Side-chain changes in a minibinder designed against a Lachnospiraceae Abi family protein

The surface covered by the binder was a largely helical face of an Abi family protein from Lachnospiraceae, where aromatic and aliphatic side chains lay among scattered polar and charged ones. The binder, 72 residues long, met this face mainly with its first two helices. All structures and outcomes were computed, so the effects on binding, however reasonable they seem, remain unmeasured predictions.

Target sequence (possibly one domain of the protein): MQTPKKFSSFSDQVFWISDEKGIKIKDREYAEEMLRQIGYFPLMGGYKHLFRISNTKKYKVGTSFEEIVSLYKFDAELRELFFKYLLQIERQMRSLMSYYFTEMYGTVSICSH

Starting binder: MPSIKDILKDAFRQFRKQVREFIKNNSNSGTLNEIAVRLGLKLLRKFRDLPPDEFDFDDFDEEILELLRRLR

Here is the predicted structure of the unmutated complex.
Amino acid sequence: MQTPKKFSSFSDQVFWISDEKGIKIKDREYAEEMLRQIGYFPLMGGYKHLFRISNTKKYKVGTSFEEIVSLYKFDAELRELFFKYLLQIERQMRSLMSYYFTEMYGTVSICSH
Amino acid sequence: MPSIKDILKDAFRQFRKQVREFIKNNSNSGTLNEIAVRLGLKLLRKFRDLPPDEFDFDDFDEEILELLRRLR
């Protein structure tokens, strides 16, 4: 039995996760809303391997969709923090390089004349 | 005007805070909390390749790993 190629409703996606993947869904309305907001692939394609039994397509006993969502949100928050501080460091590095280039250029200019 | 060392110190505090809050909110799932700690450590370690005058990353690794041990 194959799913339609063009469209799967969020309700269909919830049934696929529950029935085909064997992942527990504690709150179907919440699961549909998370699929709407985030998308099937980012949730299932990005994090499913962390909950699988090694070398199988089976998930660890008690794995729930809500756990996968919680991990996704946590990972996204950490990546946002990482980029926030990476940008601050990059800006500071540009400022330091510009400062030292000016000091070095002025020193070289004095020596060259 | 914050130094790169000050920026790194603040980053470590915020990453540690986020990991601790996640573990507190999900204390009944040891698998989920172990994964969260490993993700936090992975991101913190990406800062090791930044300029000299860095904070001691090994001390933070031990603190986070000790937090994971206490959750067992």

At the outset, the binder's first helix ran from target Q92 and M93, past Y85 and L81, to F74 and S70. Its second helix returned from target L50, F51 and L71 toward F82 and I89. Each step made one change to the template, meaning the best design so far, and was judged against it.

Step 1. Changing E to L at position 54 left predicted binding essentially unchanged. This binder loop residue made no lasting contact with the target as either glutamate or leucine, so the new hydrophobic group had no evident partner. Binder L43 picked up a contact with target R79 elsewhere, but the starting design remained the template.

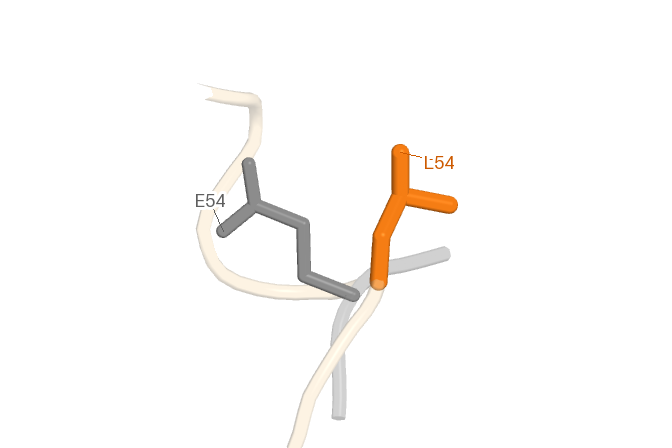
The change from E to L at position 54, with the old side chain in gray and the new in orange; target residues, blue in the close-ups, are too distant to appear here. Throughout, dashed lines are the polar contacts of just the one model drawn; the text counts only contacts that most of the models share.

Step 2. With Q to I at position 18, predicted binding was improved. The glutamine, in the first helix, had rested against target L78 alone, whereas isoleucine also reached F74, E77 and L81. A branched nonpolar side chain probably suited this mostly hydrophobic patch better than an amide, which is costly to remove from water. Binder F47 also gained target L86, while Q14, F15 and K46 of the binder lost some contact. This design became the template.

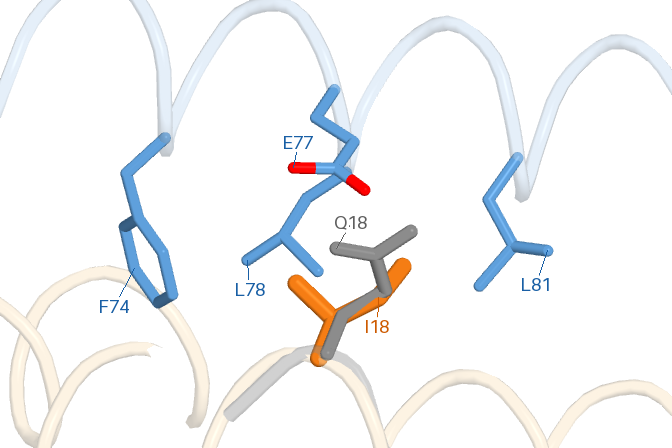
Q to I at position 18, with target F74, E77, L78 and L81.

Step 3. The predicted effect of F to A at position 47 was negative. From the second helix, the phenylalanine had spanned target F82, L86 and I89; alanine retained only F82. Removing the ring probably left this hydrophobic surface poorly covered. Binder R38 also came near the similarly charged target K60, which may have added to the penalty. The change was discarded.

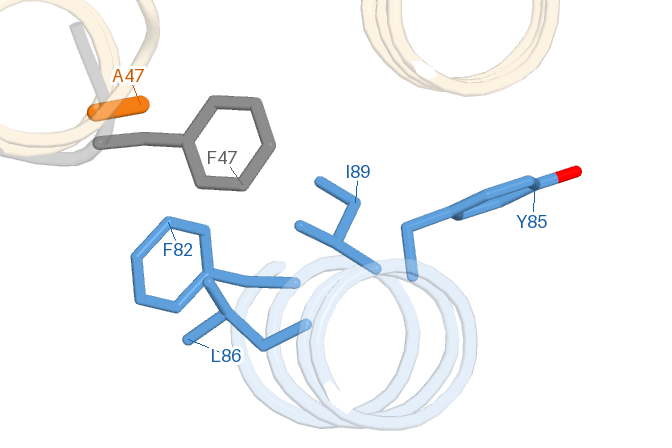
F to A at position 47, with target F82, Y85, L86 and I89.

Step 4. A change of S to R at position 29 gave weaker predicted binding. The serine, in the loop between the first two helices, had formed a hydrogen bond with target E67. Arginine lay against E67, made a salt bridge with it and hydrogen-bonded to the backbone of target G62. These apparently favorable contacts did not explain the result, although the cost of ordering and dehydrating a long charged side chain may have outweighed them. Serine was retained.

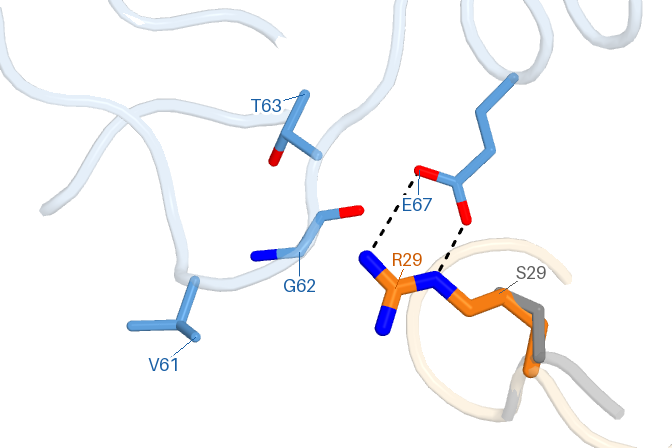
S to R at position 29, with target V61, G62, T63 and E67.

Step 5. Predicted binding was about the same after D to M at position 10. The aspartate, in the first helix, had both touched target Y85 and hydrogen-bonded to it. Methionine kept the contact without the bond, while the backbone of binder P2 gained a hydrogen bond to target Q92 and binder T31 met target K60. The bond to Y85 thus seemed dispensable, or its loss was offset. The template stayed as it was.

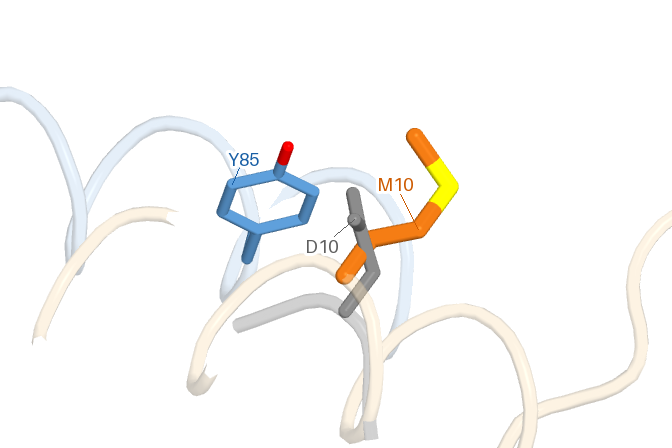
D to M at position 10, beside target Y85.

Step 6. The design with D to F at position 10 scored below the template. Like methionine, phenylalanine lay against target Y85 and gave up the aspartate's hydrogen bond, so that loss alone was an unlikely cause. A bulky, rigid ring may have been harder to accommodate than a flexible chain. Although binder I4 gained a contact with target I89, the change was dropped.

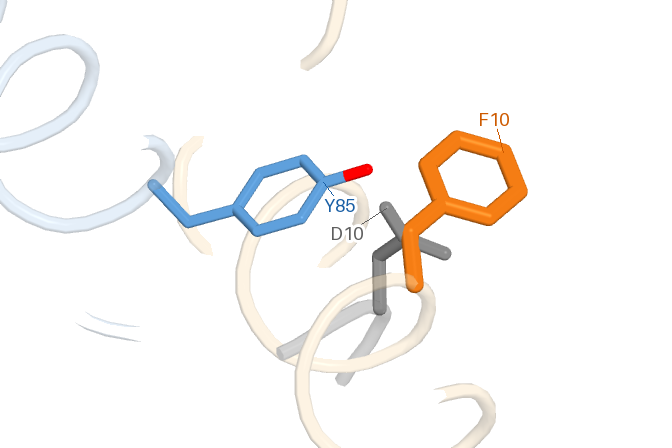
D to F at position 10, beside target Y85.

Step 7. Changing D to T at position 10 had no appreciable predicted effect. Threonine also touched target Y85 without hydrogen-bonding to it, and elsewhere binder L39 reached target L50. Taken together, the variants suggested that this site accepted small or flexible side chains of differing polarity more readily than an aromatic ring. Aspartate remained in the template.

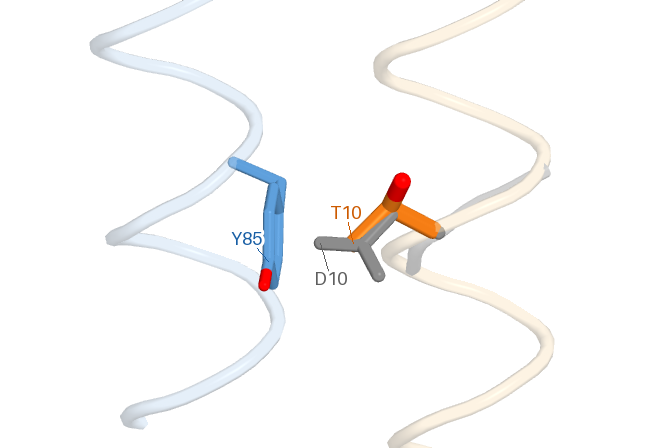
D to T at position 10, beside target Y85.

Step 8. Predicted binding was reduced by A to L at position 36. Both side chains met target F74 from the second helix, but with leucine present, binder L39 lost target L71 and binder L43 lost target L78 and F82. New contacts elsewhere, including a hydrogen bond from binder N26 to target S70, did not compensate. The larger residue probably acted as a wedge where alanine had let the helix sit close, and it was not kept.

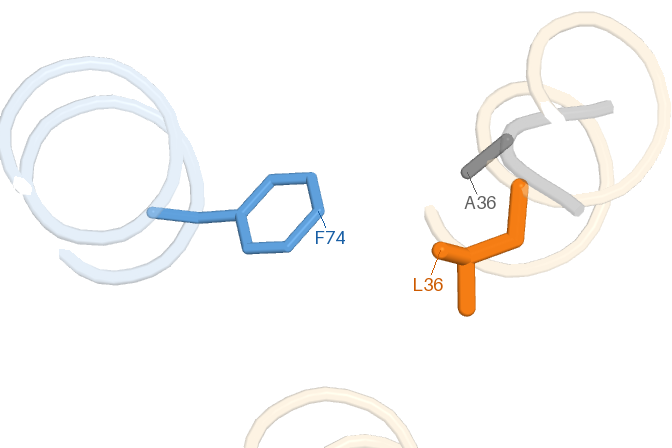
A to L at position 36, with target F74 and the old binder superimposed on the new pose.

Step 9. F to L at position 47 was expected to hurt binding. Leucine, like alanine before it, held on to target F82 but lost L86 and I89. Binder I18 also lost target L81, although binder F15 regained L81 and binder K46 regained target F82. Hydrophobic character alone therefore seemed insufficient here, with the reach and broad face of the ring the likely advantage. Phenylalanine stayed.

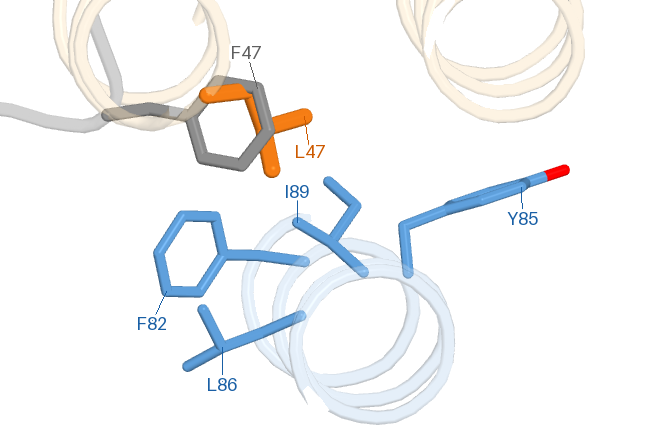
F to L at position 47, with target F82, Y85, L86 and I89.

Step 10. For L to N at position 50 of the binder, the predicted effect was negative. In the template, this leucine in the loop after the second helix lay against target L86, whereas asparagine had no persistent partner. The polar replacement presumably uncovered part of the hydrophobic patch shared with binder F47. Contacts gained by binder P2 and I4 did not make up the difference, and the template was retained.

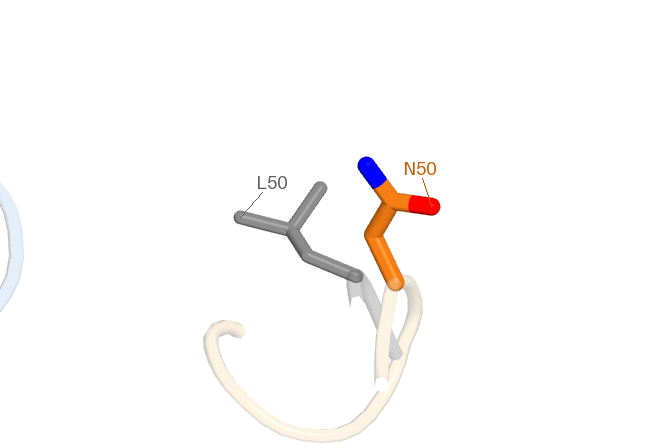
L to N at binder position 50, with the old binder superimposed on the new pose and no target residue near enough to draw.

Step 11. With L to F at position 44, predicted binding was stronger. Both residues contacted target F82 from the second helix, so the identity of the partner did not account for the gain. The larger ring may have filled the space more completely or made a favorable aromatic interaction with F82. The new template carried F44 together with I18.

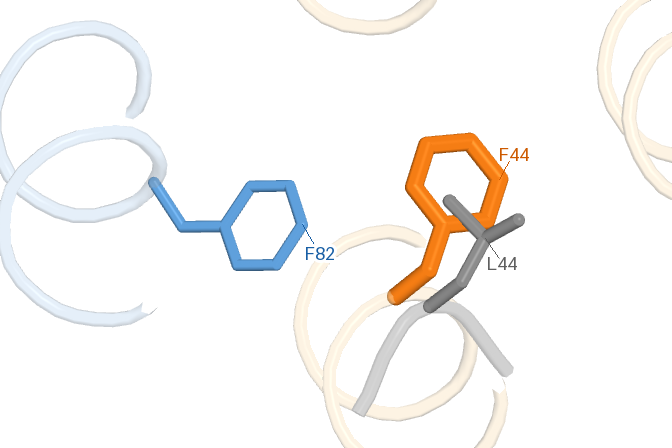
L to F at position 44, beside target F82.

Step 12. The design with I to F at position 7 scored level with the template. Isoleucine, early in the first helix, had contacted target Y85, Q88 and I89. Phenylalanine kept Q88 and I89 but exchanged Y85 for Q92, apparently shifting the covered area with little net benefit. Isoleucine was kept.

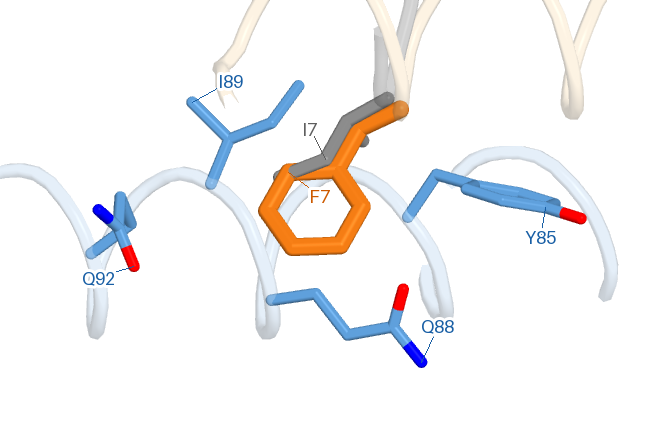
I to F at position 7, with target Y85, Q88, I89 and Q92.

Step 13. Changing I to S at position 7 reduced predicted binding. In place of the isoleucine's close fit against target Y85, Q88 and I89, serine only grazed Y85, Q88 and Q92. A new hydrogen bond between the backbone of binder I4 and target Q92 did not offset this. Since phenylalanine had been tolerated, the site appeared to need nonpolar bulk more than a particular shape. The change was discarded.

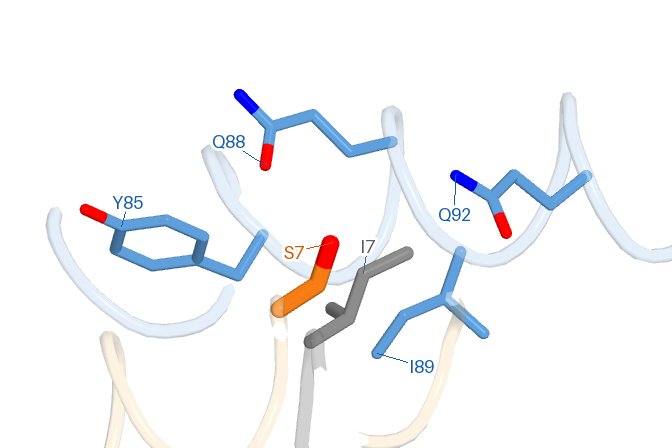
I to S at position 7, with target Y85, Q88, I89 and Q92.

Step 14. Predicted binding was weaker after L to I at position 43. Both isomers touched target L78, R79 and F82 from the second helix, leaving the result unexplained by contacts. Isoleucine branches closer to the backbone and favors helices less than leucine does, and either property could have impaired the fit. Leucine remained.

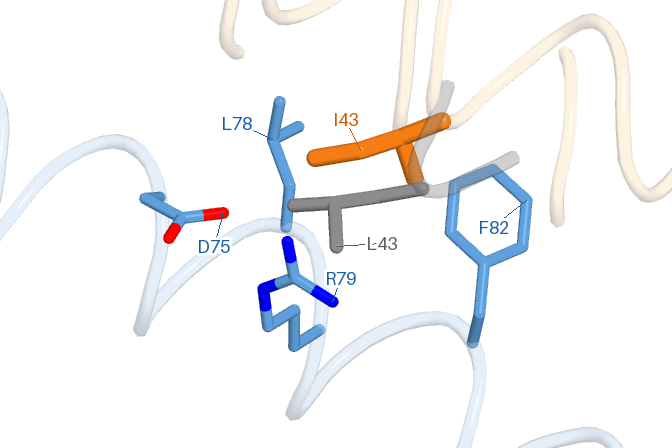
L to I at position 43, with target D75, L78, R79 and F82.

Step 15. The design with L to Y at position 39 scored above the template. Leucine, in the second helix, had lain against target L71 and D75. Tyrosine exchanged L71 for target L50, stayed against D75 and formed hydrogen bonds with D75 and R79. It probably suited this boundary between nonpolar and charged surface because its ring covered the former while its hydroxyl could both donate and accept a hydrogen bond. Y39 joined I18 and F44 in the template.

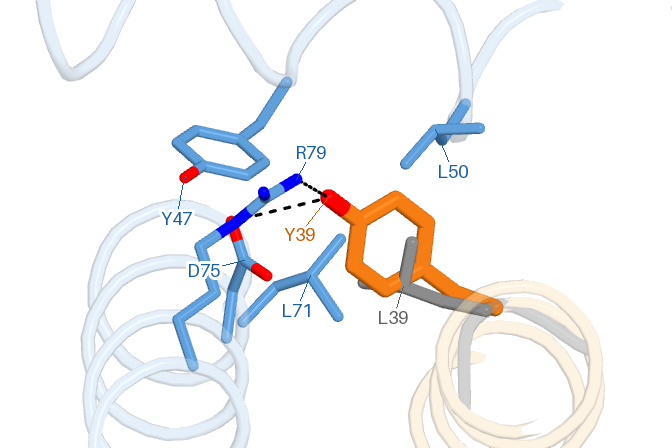
L to Y at position 39, with target Y47, L50, L71, D75 and R79.

Step 16. N to S at position 26 left predicted binding much as it was. The asparagine, late in the first helix, had only brushed target S70, and serine made no regular contact. So marginal an interaction probably contributed little, and the template was not altered.

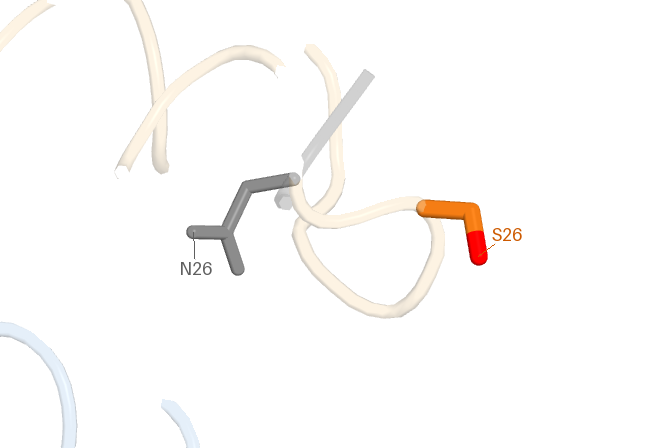
N to S at position 26, with the old binder superimposed on the new pose and no target residue near enough to draw.

Step 17. The predicted effect of S to A at position 29 was neutral. Alanine lost the serine's hydrogen bond to target E67 and only just reached that residue. Read alongside the arginine variant, this suggested that a small side chain mattered more in this loop than a bond to E67. Serine was again retained.

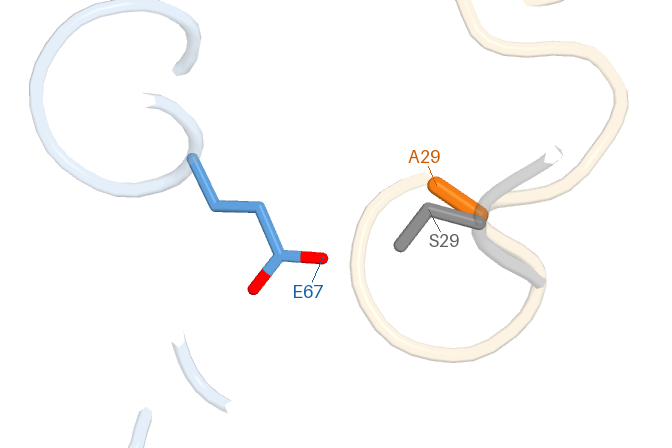
S to A at position 29, beside target E67.

Step 18. After R to E at position 70 of the binder, predicted binding was unchanged. Neither side chain engaged the target from this site in the third helix, which probably explained why reversing the charge mattered so little. The change was not carried forward.

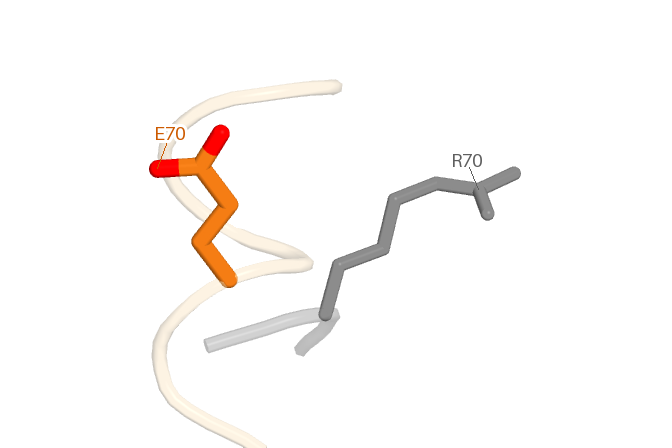
R to E at binder position 70, with the old binder superimposed on the new pose and no target residue near enough to draw.

The best design overall was that of step 15, which combined Q to I at position 18, L to F at position 44 and L to Y at position 39. Its predicted binding was far stronger than that of the starting design, and its interface was modelled with confidence.

Final binder: MPSIKDILKDAFRQFRKIVREFIKNNSNSGTLNEIAVRYGLKLFRKFRDLPPDEFDFDDFDEEILELLRRLR

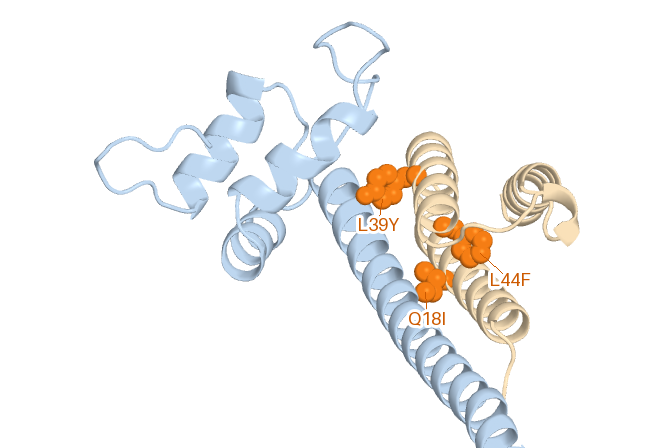
The final complex, with the target in pale blue, the binder in pale orange and the side chains that differ from the start as orange spheres.

Overall, the predictions favored closely fitted nonpolar cover of the target strip running from F74 through L78, L81, F82, Y85 and L86 to I89. On the binder, this meant isoleucine at position 18, a sizeable hydrophobic residue at 7, leucine at 43 and 50, and phenylalanine at 44 and 47. Tyrosine was favored at 39, where it could hydrogen-bond to target D75 and R79, and small residues at 29 and 36. Binder I4, L8, A11, Q14, F15, V19, F22, L32 and I35 also lined the modelled interface, but their preferences were untested.

The predictions argued against shrinking binder position 47, placing small polar residues at 7 or 50, using isoleucine at 43, and adding bulk in the form of phenylalanine at 10, arginine at 29 or leucine at 36. The hydrogen bonds to target Y85 and E67 appeared dispensable, and the changes at peripheral binder positions 26, 54 and 70 offered no predicted gain.